# Designing a minibinder for a bacterial zinc-ribbon protein

The target is a bacterial zinc-ribbon domain-containing protein.

Target sequence: MALDFKQGISKQITKLNMKTSTFLEENKIKTFIGTLENDIRDLKVKAGELGYQMWRSGNFDPNQLIPLYKEISTKEAQIQEQEQQMKEIVAKNQQVLGQTSSESLSSAPGNAVICPKCGASCPANVNFCKKCGNKLH

Starting binder: REREREERELLYLLLITIPYNITLILYAMIQQISVKYPNKRITRSLIRLFIYIVRRMLRFIIRIIERD

A model of the two together, with the target as the first chain:
Amino acid sequence: MALDFKQGISKQITKLNMKTSTFLEENKIKTFIGTLENDIRDLKVKAGELGYQMWRSGNFDPNQLIPLYKEISTKEAQIQEQEQQMKEIVAKNQQVLGQTSSESLSSAPGNAVICPKCGASCPANVNFCKKCGNKLH
Amino acid sequence: REREREERELLYLLLITIPYNITLILYAMIQQISVKYPNKRITRSLIRLFIYIVRRMLRFIIRIIERD
Repeated sequence: MALDFKQGISKQITKLNMKTSTFLEENKIKTFIGTLENDIRDLKVKAGELGYQMWRSGNFDPNQLIPLYKEISTKEAQIQEQEQQMKEIVAKNQQVLGQTSSESLSSAPGNAVICPKCGASCPANVNFCKKCGNKLH
Repeated sequence: REREREERELLYLLLITIPYNITLILYAMIQQISVKYPNKRITRSLIRLFIYIVRRMLRFIIRIIERD
């Protein structure tokens, strides 16, 4: 099988697919973090609006803000988890690109659907499949 | 013969792989823009542009396949 030209073309195809895969993997986490950041910003605006309405009415009840702050805290924890995964994936991808070896494609691009992982789509795949709820990605 | 067939198959694979990877990258970029700018009008325009580009790339790929 004398395929010298085949070797050159195969190398370019592999390199292109690997670069695309690493970009998609990193982009998936970036997109999910962005959606969490948007959610947090919207929650903070909502809390500010509620607080201002309570101040204007003369009846400031902090208990009405608690659920919003709990949601914010939960999403902040998710961002920290995803940022940790991003560090691991970036380090892995830098080593893979330096070796120019083929890497498995990550799962399909995900939506901002946050799930308990594992059964929901994208977030579970970003966290690298298993360990739903807690992975090490 | 066998070598020429393999050469053409590899070239076809390369010609298909490039638009395929470009489409994936464009999809990822549109997703990221949609997150950064949740404005419905701009996001809808970008999605329409993406669909148009994908259709043009698919027709380009089909044209290449039919030429051979």

Nothing here has been assayed: all structures and effects on binding are a model's predictions.

## Round 1: E6D + I25L + Q32L

With E6D + I25L + Q32L, predicted affinity is much lower, so the starting design remains the current lead. In that design, binder Ile25 rests against target Phe23, while Glu6 grazes target Lys6 and Gln32 skims target Asn27, Lys30 and Thr31. The variant cannot be placed reliably. Leucine's different branching might suit the aromatic ring less well, but no replacement is isolated.

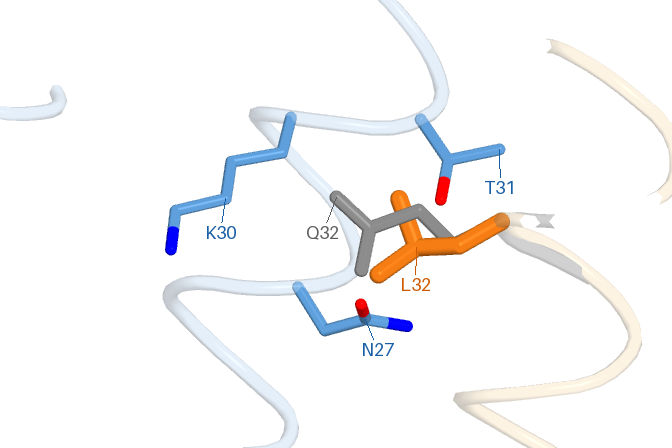
Q32L near target Asn27, Lys30 and Thr31, with the old side chain gray, the new one orange and target residues blue. Throughout, dashed lines are the polar contacts of just the one model drawn; the discussion ignores those that don't recur across predictions.

## Round 2: L10V + L13H + L14E

L10V + L13H + L14E underperforms in silico and is dropped. Binder Leu10 lies against target Lys6 and Ile9, and binder Leu13 and Leu14 both meet target Ile13. The new contacts are uncertain, but histidine and charged glutamate are plausibly poor partners for a nonpolar isoleucine.

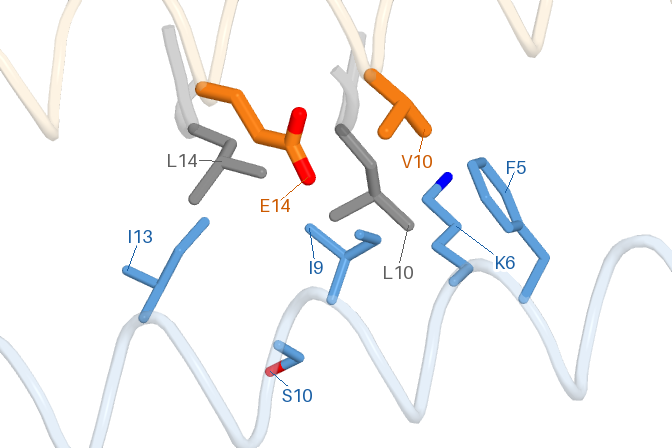
L14E and L10V beside target Phe5, Lys6, Ile9 and Ile13.

## Round 3: R3Y + T17V + Q32D

R3Y + T17V + Q32D is predicted to be very harmful. All three original residues make only glancing contacts: Arg3 with target Ala2, Thr17 with target Ile13, Leu16 and Asn17, and Gln32 around target Lys30. The variant has no dependable placement, and such light contacts do not explain the loss.

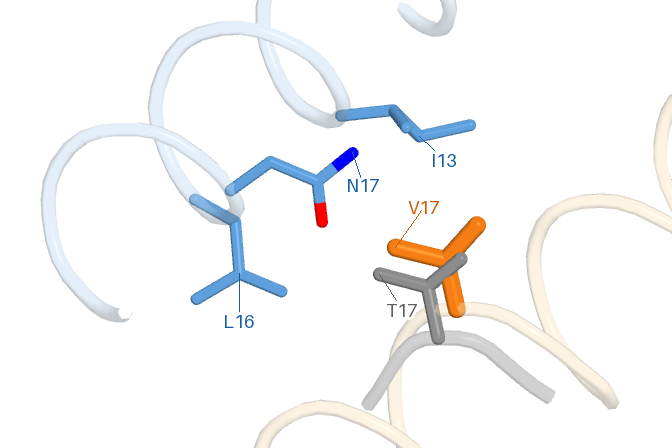
T17V with target Ile13, Leu16 and Asn17.

## Round 4: I18M + A28L + Q32E

Predicted affinity is far lower for I18M + A28L + Q32E. Binder Ala28 nestles against target Phe23 and Asn27, with a backbone hydrogen bond to the latter, whereas binder Ile18 and Gln32 only brush the target. Leucine may be too bulky for the alanine's space, though three replacements and an uncertain structure leave that a guess.

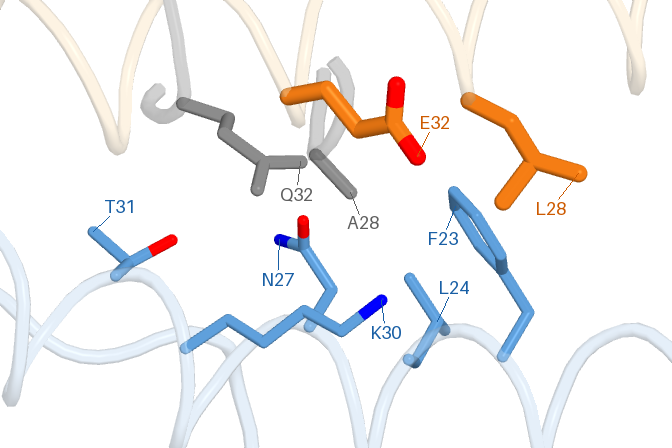
A28L and Q32E, overlaid on the earlier design's pose, near target Phe23, Asn27 and Lys30.

## Round 5: N21K + Q32T

The pair N21K + Q32T underperforms badly in silico. Binder Asn21 sits against target Leu16 and Thr20 and hydrogen-bonds to target Asn17 and Thr20. No clear binding mode emerges for the variant. A short amide can both donate and accept hydrogen bonds, an arrangement that long, charged lysine probably cannot reproduce, although Q32T may contribute too.

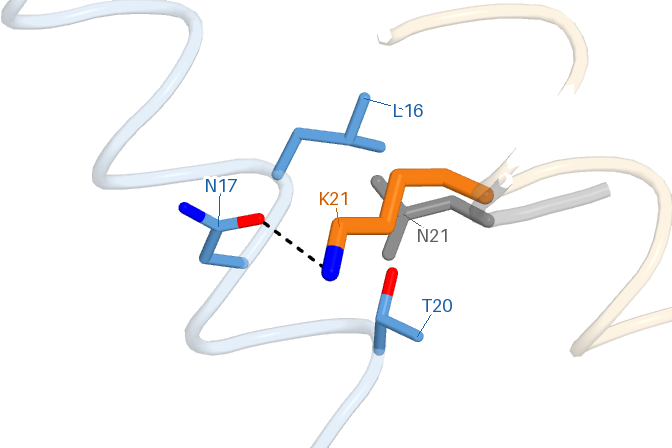
N21K facing target Leu16, Asn17 and Thr20.

## Round 6: E7L

On its own, E7L is predicted to be harmful. Binder Glu7 leans on target Phe5, so leucine might seem a natural partner for the ring. Yet the variant finds no trustworthy fit, which suggests that a greasier side chain is not enough here.

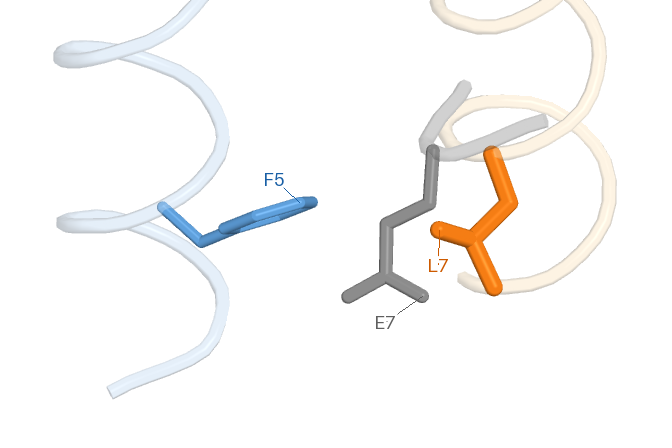
E7L next to target Phe5.

## Round 7: L10I + I18K + Y27V

L10I + I18K + Y27V gives lower predicted affinity. It reshapes the binder's contact with target Lys6 and Ile9 and puts a charge where Ile18 grazes target Leu16. Binder Tyr27 has no lasting target contact. Lysine beside a nonpolar leucine could be costly, but the new arrangement is too uncertain to tell.

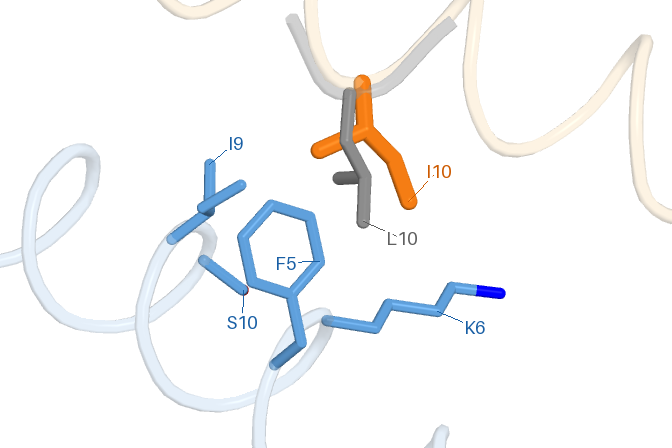
L10I among target Phe5, Lys6, Ile9 and Ser10.

## Round 8: N21S

The single replacement N21S is predicted to be strongly harmful. The variant has no reliable placement, and this time position 21 alone is responsible. Serine is polar but shorter than asparagine, and likely cannot bridge target Asn17 and Thr20.

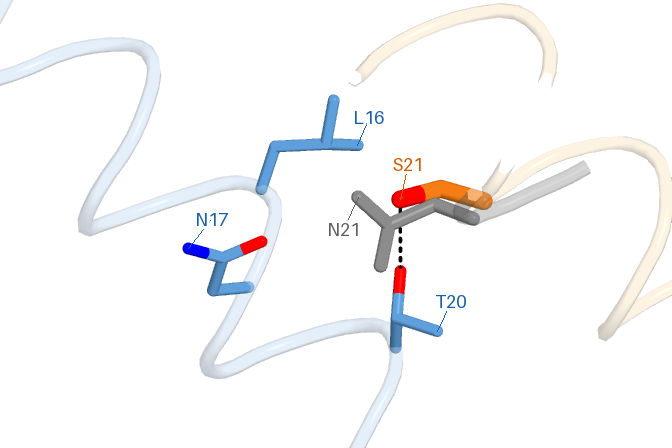
N21S with target Leu16, Asn17 and Thr20.

## Round 9: E7M

E7M underperforms by a wide margin in silico. Methionine often suits aromatic rings, but no convincing fit replaces binder Glu7's contact with target Phe5. Together with E7L, this hints that glutamate's charge or polarity matters, for reasons that contact does not reveal.

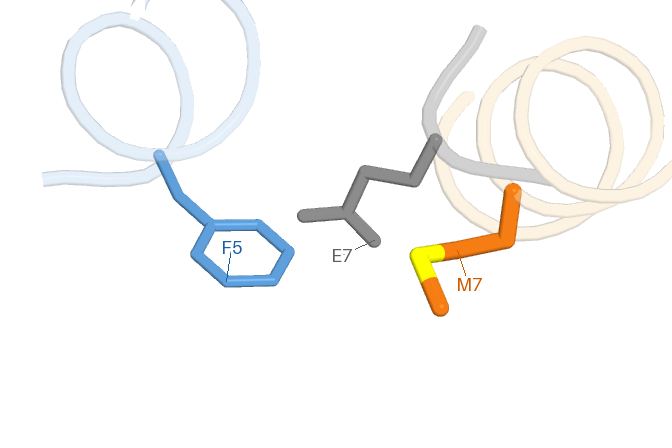
E7M beside target Phe5.

## Round 10: E6D + L13R

With E6D + L13R, predicted affinity is much lower. Binder Glu6 hardly reaches target Lys6, while Leu13 presses on target Ile13. Putting a charge into that nonpolar contact seems the likelier cause, but the new contacts are unresolved and E6D cannot be cleared.

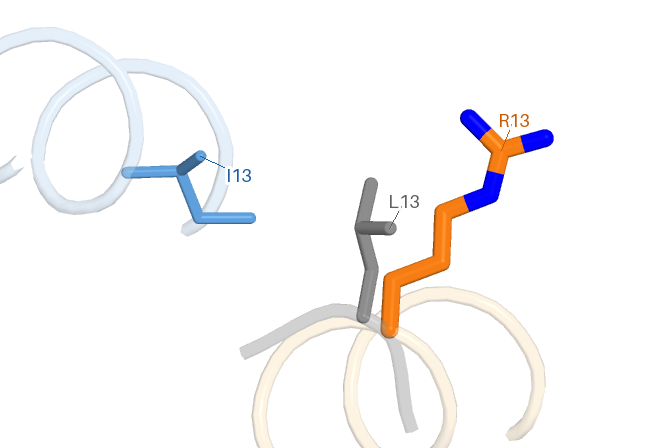
L13R, overlaid on the earlier design's pose, by target Ile13.

## Round 11: R3E + T17K + Q32N

R3E + T17K + Q32N is predicted to be very harmful. The original residues touch the target only lightly, and the variant's position is unclear. Lysine at binder position 17 might crowd target Ile13 and Leu16, though its effect cannot be separated from the others.

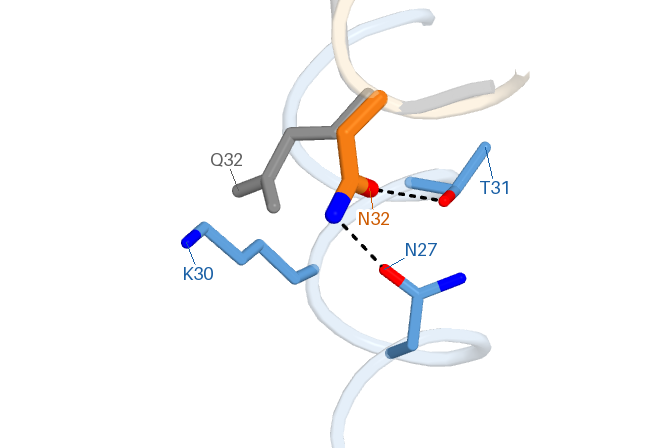
Q32N near target Asn27, Lys30 and Thr31.

## Round 12: E6L

E6L underperforms in silico. At binder position 6, glutamate and leucine both just graze target Lys6. The contact is essentially unchanged, so the cost may come from losing a loose attraction between opposite charges.

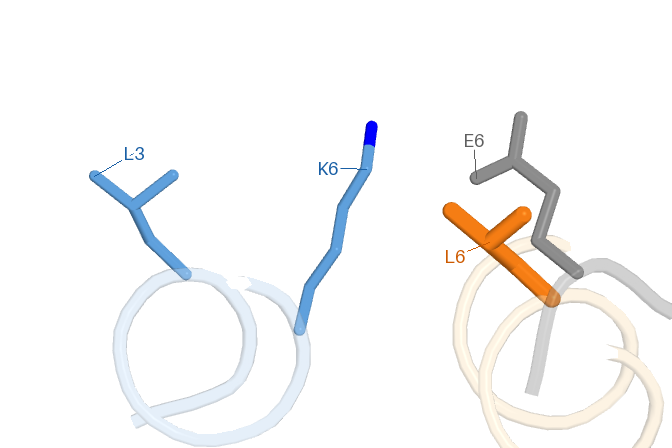
E6L with target Leu3 and Lys6.

## Round 13: E7F + N21Q + Q32Y

Predicted affinity is lower with E7F + N21Q + Q32Y. Aromatic rings replace the binder residues facing target Phe5 and Lys30, and the amide serving target Asn17 and Thr20 moves out by one carbon. No firm placement results. Binder positions 7 and 21 are both sensitive on their own, so either could account for the decline.

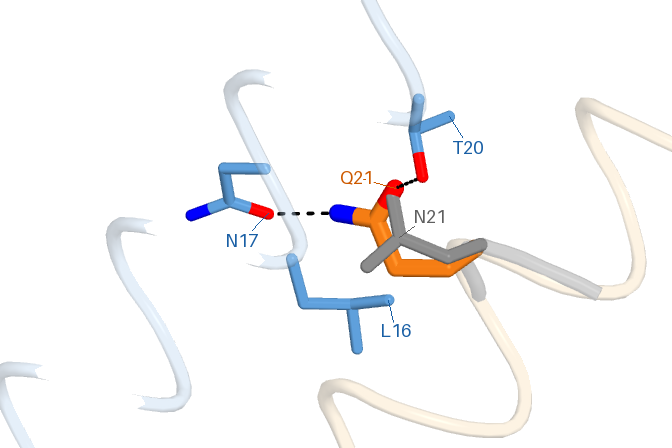
N21Q opposite target Leu16, Asn17 and Thr20.

## Round 14: R3E

R3E alone is predicted to be harmless but brings no clear gain, so the starting design is still the current lead. Binder Glu3 settles against target Ala2, which Arg3 only brushes. Tolerance of this charge reversal suggests that round 11's loss involves T17K or Q32N.

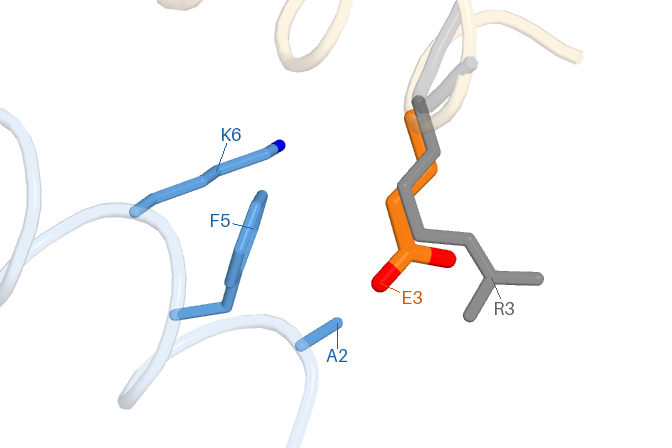
R3E near target Ala2, Phe5 and Lys6.

## Round 15: M29Q

M29Q outperforms in silico and becomes the current lead. Binder Met29 scarcely reaches target Phe23, whereas Gln29 lies against it, and binder Ala28 gives up its own contact with the ring. Glutamine may suit this spot because it can cover an aromatic surface while keeping a water-friendly tip.

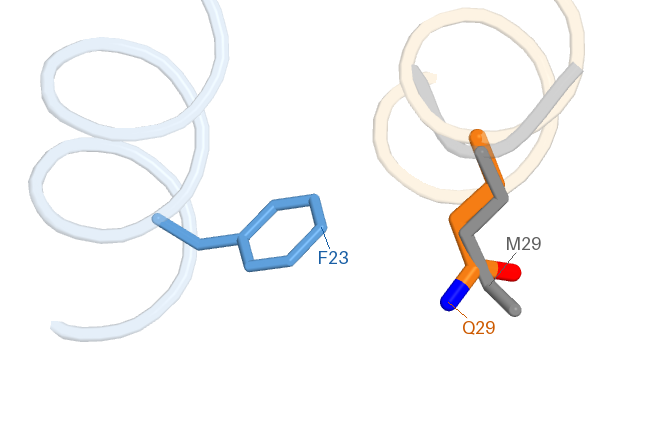
M29Q beside target Phe23.

## Round 16: L10A + Q32L

Added to M29Q, L10A + Q32L is predicted to be helpful, and both replacements are kept. Binder Leu10 contacts target Lys6, while Ala10 meets target Ile9 instead. Binder Leu32 turns glutamine's glancing contacts into close ones with target Asn27 and Lys30, and binder Ile18 now rests on target Leu16.

The smaller alanine may let the helices settle together while leucine covers the nonpolar stem of the lysine, but neither earns sole credit. Q32L also appears in round 1, so that loss probably depends on the accompanying residues.

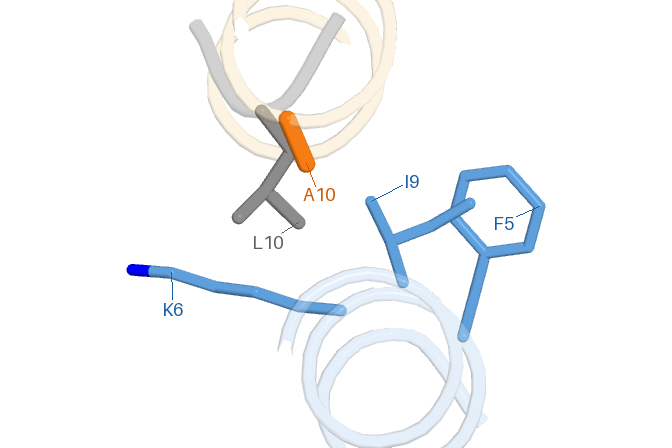
L10A with target Phe5, Lys6 and Ile9.

## Round 17: R3E + P19A + A28S

Predicted affinity is higher with R3E + P19A + A28S, and all three join the current lead. Where binder Ala28 simply rests against target Asn27, Ser28 hydrogen-bonds to it through both backbone and side chain. Binder Gln29 also gains a hydrogen bond to that asparagine. Binder position 3 contacts target Ala2 before and after, and binder Glu7 now joins it there.

Neither Pro19 nor Ala19 in the binder has a steady target contact, but removing a mid-helix proline may stabilize the binding helix. The gain could come from that, the hydrogen bonds or the combination.

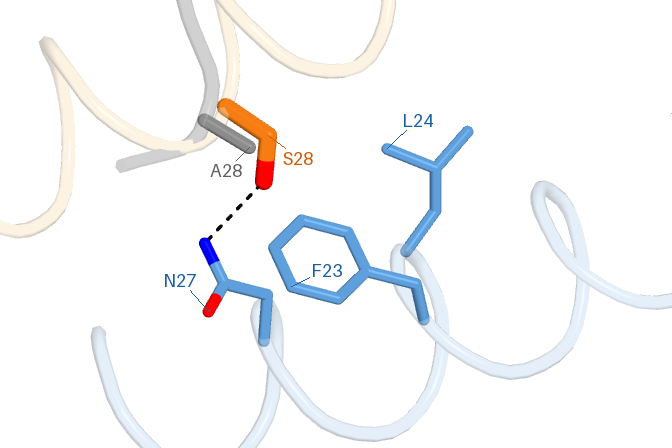
A28S facing target Phe23, Leu24 and Asn27.

## What this target wants from a binder

The best design comes from round 17 and carries R3E + L10A + P19A + A28S + M29Q + Q32L. It far outperforms the start in silico, with a confidently modelled interface.

Final binder: REEEREEREALYLLLITIAYNITLILYSQIQLISVKYPNKRITRSLIRLFIYIVRRMLRFIIRIIERD

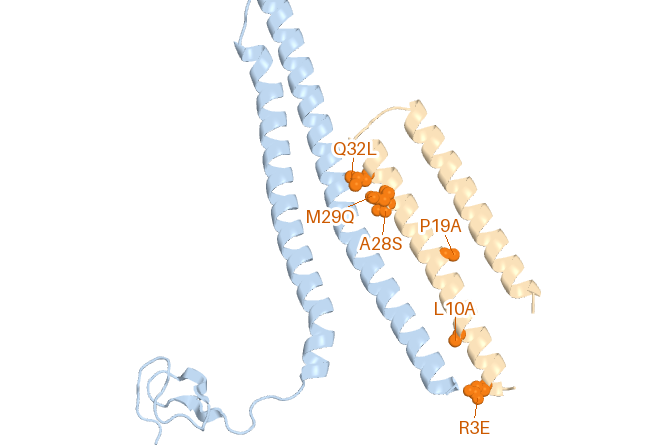
The final complex, with the target pale blue, the binder pale orange and side chains that differ from the start as orange spheres.

The predictions favor one long binder helix laid along the target's helical face. Its nonpolar stretch, formed by Ala10, Leu11, Leu13, Leu14 and Ile18 with help from Thr17, covers target Phe5, Ile9, Ile13 and Leu16. Further along, binder Leu24 and Ile25 meet target Thr20, Phe23 and Leu24, and binder Val35 reaches target Gly34 and Asn38.

Polar residues matter too. Single replacements support asparagine at binder position 21 for target Asn17 and Thr20, glutamine at 29 for target Phe23, and glutamates at 6 and 7. Alanine at 10 and 19, serine at 28 for target Asn27, and leucine at 32 for target Lys30 are favored as parts of combinations.

The predictions argue against shortening binder Asn21 to serine or making binder Glu6 or Glu7 nonpolar. More tentatively, since the evidence comes from combined replacements, they discourage longer side chains at binder position 21, charges at 13, 14, 17 and 18, and bulk at 28.